# Designing a minibinder against a Lachnospiraceae nucleotidyltransferase domain

A glutamate sat at the heart of this site, on an acid-rich helix of the target, a nucleotidyltransferase domain-containing protein from Lachnospiraceae. The binder was a 73-residue helical miniprotein. All structures and outcomes here were computed rather than measured.

Target: MAYTESLKETNLKYFKNSQKRIALNWIKDDYERRIAPAIKRSGKPTSTFIKEAIEEKLVKDGLIEEYSKYSLEYTLERVKKMIVKKIPKVLQDDCKEIILYGSCARGDFTNDSDVDVAILTDSDRESVKQYDSAIDDIAVEIESDTMAIVNFVCLPKSEFDEKVSWYPYFMNIKKDGVVLYER

Starting binder: MRRRKQYRRLLRLLKVMKRSRKGGESIKAAIFFRKSSPYFSPEIAAVIADYIENGDNDDDSFEKLVETVFSLF

Computed backbone of the complex, before any changes:
Amino acid sequence: MAYTESLKETNLKYFKNSQKRIALNWIKDDYERRIAPAIKRSGKPTSTFIKEAIEEKLVKDGLIEEYSKYSLEYTLERVKKMIVKKIPKVLQDDCKEIILYGSCARGDFTNDSDVDVAILTDSDRESVKQYDSAIDDIAVEIESDTMAIVNFVCLPKSEFDEKVSWYPYFMNIKKDGVVLYER
Amino acid sequence: MRRRKQYRRLLRLLKVMKRSRKGGESIKAAIFFRKSSPYFSPEIAAVIADYIENGDNDDDSFEKLVETVFSLF
Repeated sequence: MAYTESLKETNLKYFKNSQKRIALNWIKDDYERRIAPAIKRSGKPTSTFIKEAIEEKLVKDGLIEEYSKYSLEYTLERVKKMIVKKIPKVLQDDCKEIILYGSCARGDFTNDSDVDVAILTDSDRESVKQYDSAIDDIAVEIESDTMAIVNFVCLPKSEFDEKVSWYPYFMNIKKDGVVLYER
Repeated sequence: MRRRKQYRRLLRLLKVMKRSRKGGESIKAAIFFRKSSPYFSPEIAAVIADYIENGDNDDDSFEKLVETVFSLF
């Protein structure tokens, strides 16, 4: 009970506060000469670097548990990379496109959002089922590594192309979608 | 069918929990359960939550959880 309640409270901190701004002041010379160039060398946006550093410090000092690193804000890029690496290996030439859609593609996701992914193939509706077990195994692997919920839908590209002009579900995938992989 | 989607989600949760338990990363199980729990009935969610909080970390206890959960499905 206490462990589960403490975990809920910390997760709620990150989710209930949809946006919290924290102002930081630095001595200008020190920031410009030492801090900013170092952050730039990391290859990360300044806000991302600072958020990760605060999390690392809080975890190191035992003030919070290490679980904010599983927040979708921090894991989504890893999820995308795993998808693009693993799905084409299973489907090979049958994999034509991989499209991220939904809130993750729009950028309005929360930590509770699913990662919605469409896989467009040369297979018909019956044939795409041959990949179900392997795709599920990939989803379990990604979910176990990142704690993100991942939903795959495997579709005939021909059906997608035929219906995308009038079928709302496909229209939304096209409208909002971000192409992660294209053969 | 909604029930088939719930079944598929439940199975995936249990697979993730099994991997997390074996790896000594019990906090992962709690995190993933919290995200998954809206897909399940309150009865199933309560049983899983209790296991995460109070359950023994052995194979027999986990298999008993699996049996209980599917009996409630």

The binder's first helix laid basic side chains against the target's Asp136 and that central glutamate, Glu143. Its second helix covered the target's Tyr67, Tyr70, Met147 and Ile149. Each mutant was compared with the working design, the best sequence up to that point.

## 1. Arg12Glu/Ile27Val/Tyr39Leu/Glu53Met

This mutant underperformed the starting design in silico by a wide margin, and no reliable complex emerged. Binder Arg12 had formed salt bridges with the target's Asp136 and Glu143, so a glutamate there was probably repelled. Leucine also lacked the hydroxyl with which binder Tyr39 could hydrogen-bond to target Asp114. No single change could be blamed.

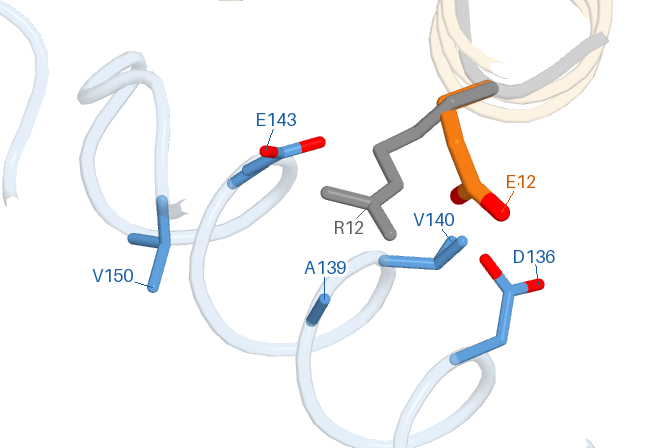
Arg12Glu, overlaid on the earlier pose near target Asp136 and Glu143, with the old side chain gray, the new one orange and target residues blue. Here and below, any dashes link polar atoms that lie close in one sampled model; the discussion ignores those that don't recur across predictions.

## 2. Phe32Trp

The calculation strongly disfavored Phe32Trp and could not place the binder with confidence. Phe32, in the binder's second helix, had rested against the target's Glu143, Met147 and Ile149. The larger indole ring may not have fitted among them.

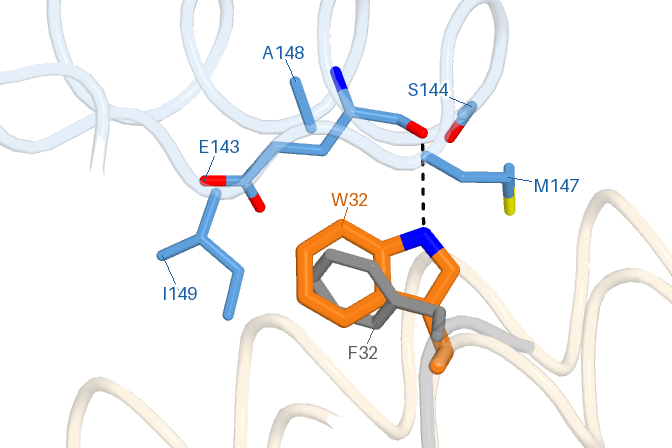
Phe32Trp beside target Glu143, Met147 and Ile149.

## 3. Arg34Met

Arg34Met heavily underperformed in silico, leaving the binding mode uncertain. Binder Arg34 had paired with Asp112 in a target loop. Methionine is long and flexible but uncharged, so the loss of that salt bridge was the likely cause.

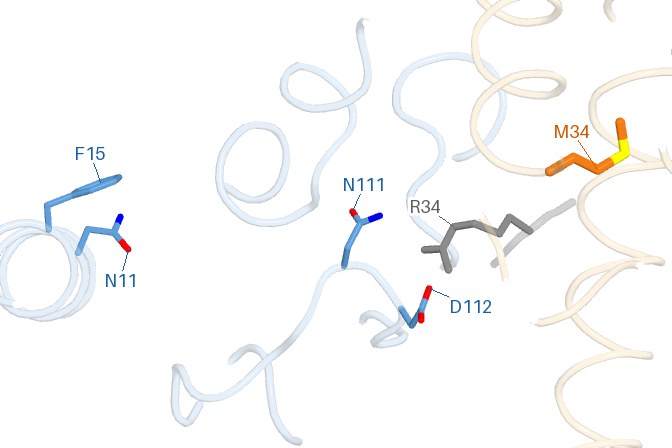
Arg34Met near target Asn111 and Asp112.

## 4. Arg12Ile/Arg19Lys/Ile27Phe/Phe32Tyr

Together these changes outperformed the starting sequence in silico and became the working design. Binder Ile12 gave up arginine's salt bridges and lay against target Asp136 and Val140, the latter a natural partner for a branched hydrocarbon. Binder Lys19 kept the contact with target Ser144, while binder position 27 moved from the target's Glu65 and Tyr67 to Leu63 and Glu66. Binder Tyr32 retained phenylalanine's packing and added a hydrogen bond to target Glu143.

The pose shifted, bringing binder Arg4 and Arg8 into salt bridges with target Asp132, although binder Lys15 lost its bridge to target Asp136. The gain could not be assigned to any one change.

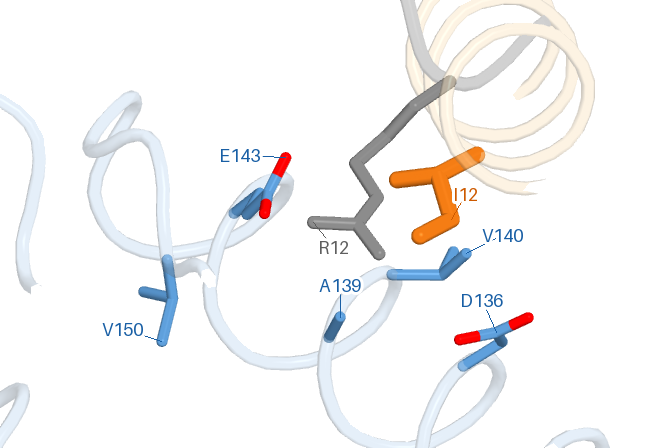
Arg12Ile beside target Asp136, Val140 and Glu143.

## 5. Arg8Tyr

The calculation was essentially indifferent to Arg8Tyr, and it was not kept. Binder Arg8 had bridged the target's Asp132 and Asp136, whereas tyrosine leaned on Asp136 and Val140. In the altered pose, binder Arg4 switched from target Asp132 to Asp136. The new packing and pairing may have offset the lost charge.

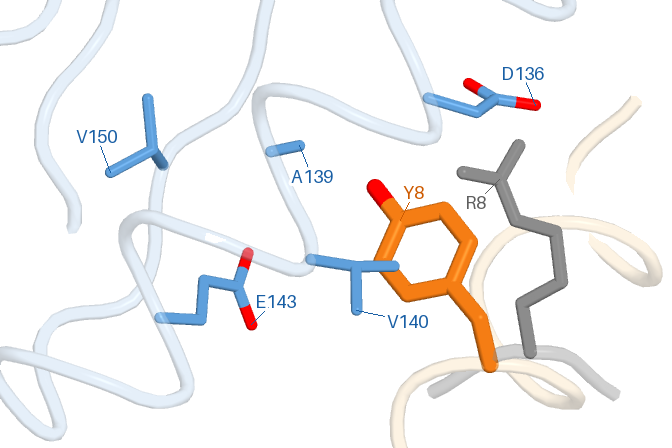
Arg8Tyr near target Asp136 and Val140, with the old binder overlaid on the new pose.

## 6. Arg8Lys

Arg8Lys underperformed the working design in silico. Lysine held on to target Asp136 but not Asp132, and the salt bridges from binder Arg4 to target Asp132 and from binder Lys15 to target Asp137 disappeared. Since tyrosine had been tolerated, charge alone did not explain this position. Lysine perhaps offered neither arginine's reach nor tyrosine's broad packing surface.

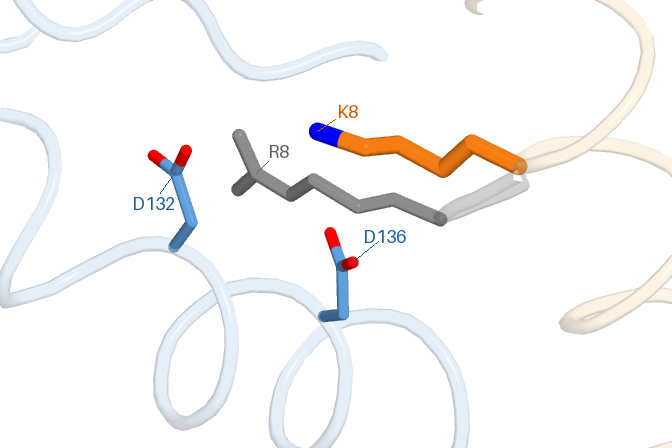
Arg8Lys with target Asp132 and Asp136.

## 7. Ile12Glu/Val16Ile/Phe27Lys/Ser36Ala

This combination was sharply disfavored by the calculation, which found no dependable pose. As in the first mutant, binder Glu12 would have faced the target's acidic helix, here replacing contacts with Asp136 and Val140. Binder position 27 also lost the ring that had touched target Leu63. Repulsion was plausible, but the glutamate was never tested alone.

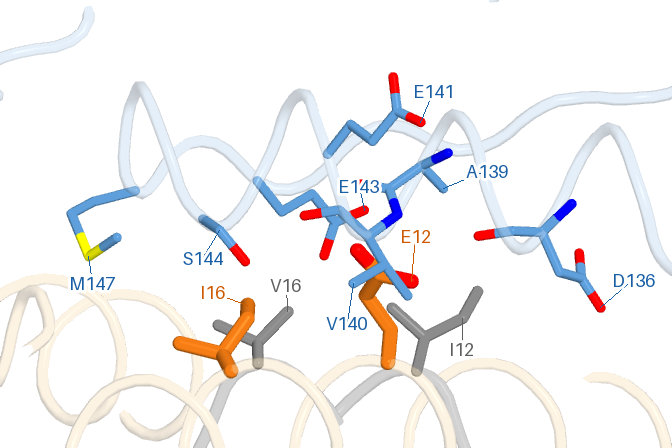
Ile12Glu and Val16Ile, overlaid on the earlier pose near target Asp136, Val140 and Glu143.

## 8. Arg9Val

With Arg9Val, the binder underperformed badly in silico. Its Arg9 had made a salt bridge to target Glu143 and hydrogen bonds to target Asn151 and the Val150 backbone. Short, nonpolar valine made no lasting contact, and binder Arg8 also let go of target Asp132. The arginine's polar network probably anchored the first helix.

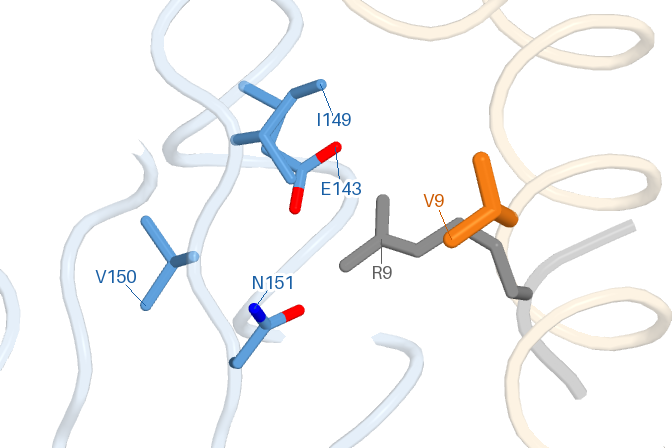
Arg9Val with target Glu143, Val150 and Asn151.

## 9. Tyr32Met

The calculation favored Tyr32Met, which joined the working design. Binder Met32 lost the hydrogen bond to target Glu143 but still nestled against that residue, Met147 and Ile149. Given the result with tryptophan, a slim, flexible chain seemed to suit this space better than a ring. Binder Phe27 also reached target Tyr70, and binder Lys35 traded a backbone hydrogen bond with target Tyr70 for one with Asn111.

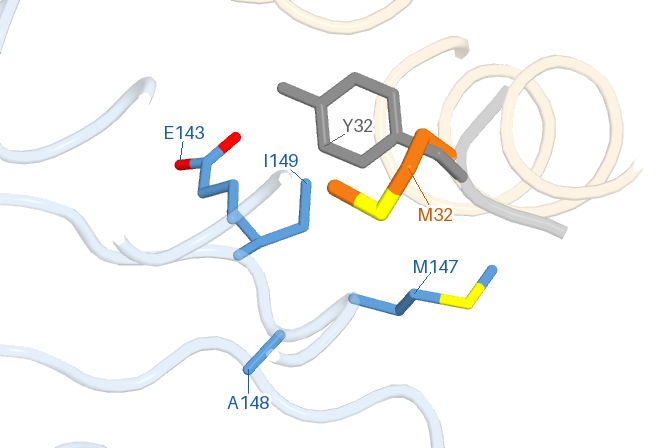
Tyr32Met among target Glu143, Met147 and Ile149, with the old binder overlaid on the new pose.

## 10. Val16Ile/Phe27Ile/Lys64Ser/Ser71Phe

The calculation disfavored this set. Binder Phe27 had by now settled against target Tyr67 and Tyr70, and isoleucine kept neither contact. Binder Ile16 touched target Glu143 as well as Val140, while binder positions 64 and 71 stayed off the interface. As the pose moved, binder Lys19 left target Ser144 and binder Lys28 left target Tyr70. Lost aromatic packing was a possible cause, though it was not isolated.

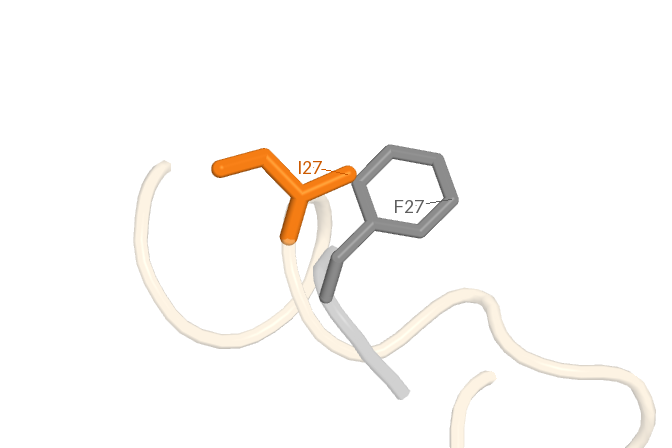
Phe27Ile, with the old binder overlaid on the new pose and no target residue close enough to draw.

## 11. Arg4Tyr/Ile12Met/Arg34Tyr/Asp50Glu

In silico, this mutant underperformed the working design by far. Binder Tyr4 lost the salt bridge to target Asp132, and binder Tyr34 only grazed target Asp112. Binder Met12 preserved isoleucine's contacts, and Glu50 made none. The binder shifted to touch target Phe15, and its Arg8 detached from target Asp132. Removing charges that faced aspartates probably hurt, consistent with Arg34Met.

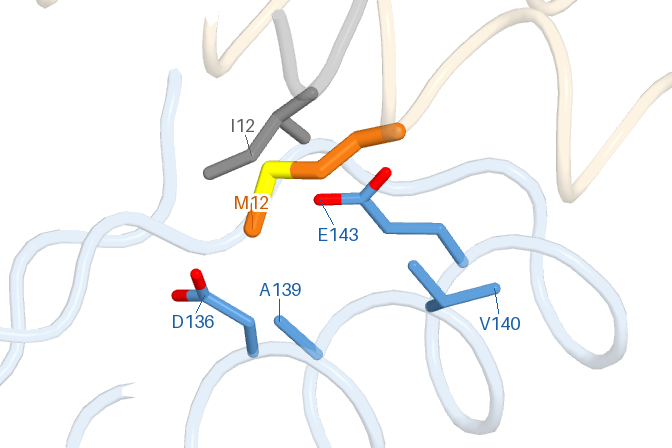
Ile12Met beside target Asp136 and Val140.

## 12. Ser20Leu

Ser20Leu performed on a par with the working design in silico and was not adopted. Unlike serine, binder Leu20 reached target Ser144. However, the pose changed, separating binder Phe27 from target Tyr70 and breaking binder Lys28's hydrogen bond to the target Ser144 backbone. Gains and losses may have cancelled.

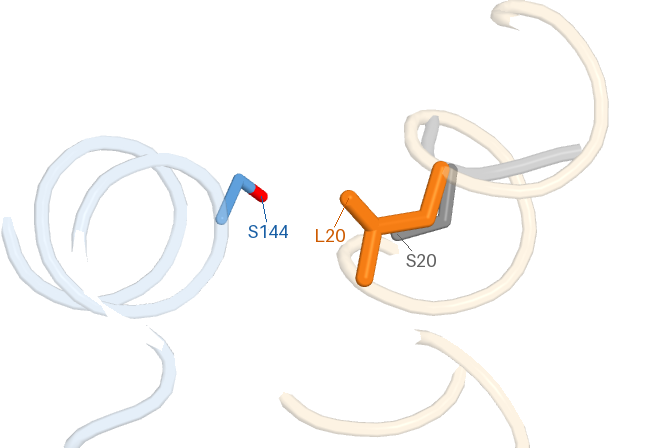
Ser20Leu next to target Ser144.

## 13. Gly55Pro

Neither favored nor disfavored by the calculation, Gly55Pro was set aside. Proline restricts the backbone, but this binder loop position made no steady contact with the target either way. Binder Lys35 lost its hydrogen bond to target Asn111 at no evident cost.

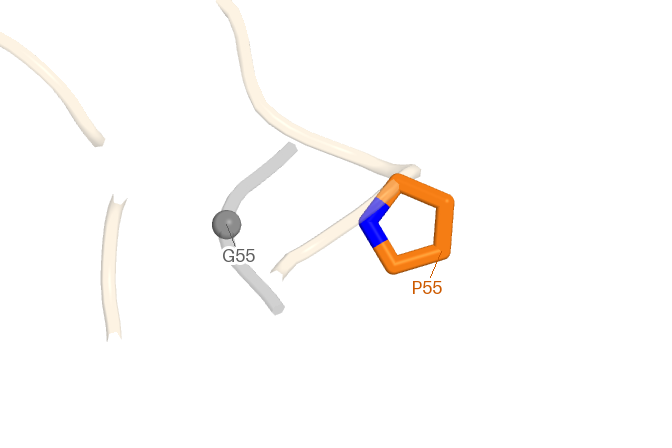
Gly55Pro, with the old binder overlaid on the new pose and no target residue near enough to show.

## 14. Lys64Arg

Lys64Arg came out about level in silico, so the lysine stayed. The change preserved a positive charge in the binder's fourth helix, where neither side chain engaged the target, although the pose moved.

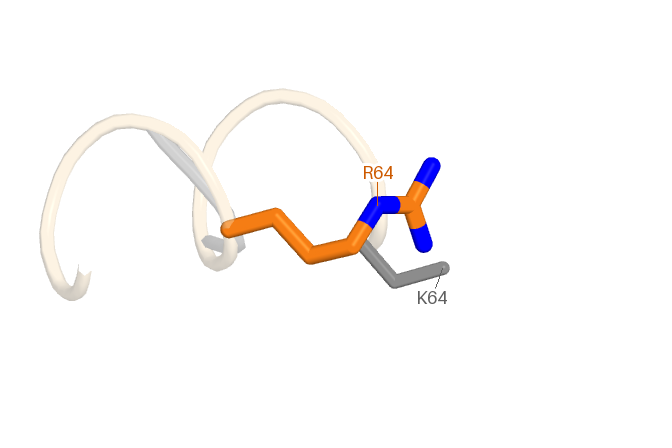
Lys64Arg, with the old binder overlaid on the new pose and no target residue within drawing range.

## 15. Arg21Ala

The calculation barely distinguished Arg21Ala from the working design, which was retained. The binder shifted, and its Lys35 again released target Asn111. Binder Arg21 had no stable partner on the target, which probably explained why its charge was dispensable.

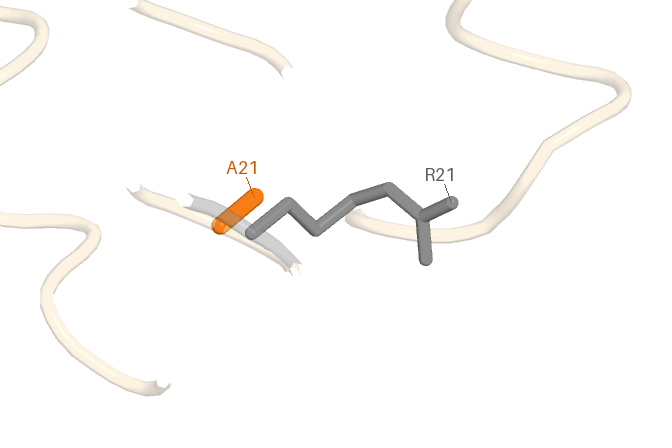
Arg21Ala, with no target residue close enough to appear.

## The final design and what the target wants

The best design was the ninth mutant, which differed from the start by Arg12Ile/Arg19Lys/Ile27Phe/Phe32Met. It far outperformed the starting sequence in silico, and its interface was predicted with confidence.

Final binder: MRRRKQYRRLLILLKVMKKSRKGGESFKAAIMFRKSSPYFSPEIAAVIADYIENGDNDDDSFEKLVETVFSLF

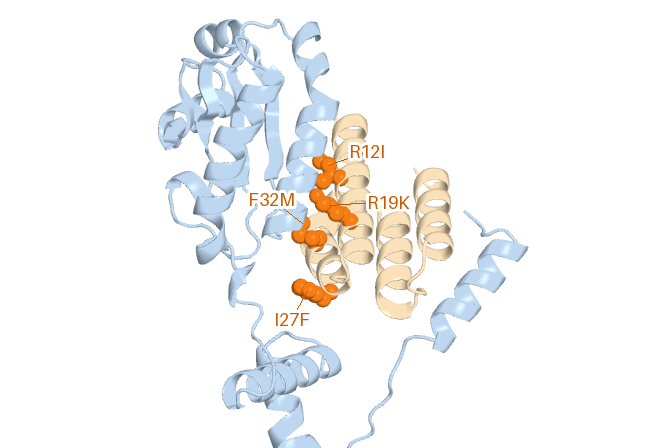
The final complex, with the target pale blue, the binder pale orange and the changed side chains as orange spheres.

The predictions favored arginines placed against the target's acids. Single changes supported binder Arg9, facing target Glu143, Val150 and Asn151, and binder Arg34, facing target Asp112. Binder Arg4 and Arg8 addressed target Asp132 and Asp136, and position 8 tolerated tyrosine better than lysine.

Alongside these charges, the predictions favored compact nonpolar packing, most clearly binder Met32 against target Met147 and Ile149. Binder Ile12 on target Val140 and binder Phe27 on target Tyr67 and Tyr70 also belonged to the preferred design, though their support came only from combined changes.

The calculation argued against tryptophan at binder position 32, against nonpolar replacements for Arg9 or Arg34 and, less directly, against glutamate at position 12. Single changes at binder positions 20, 21, 55 and 64 made little predicted difference.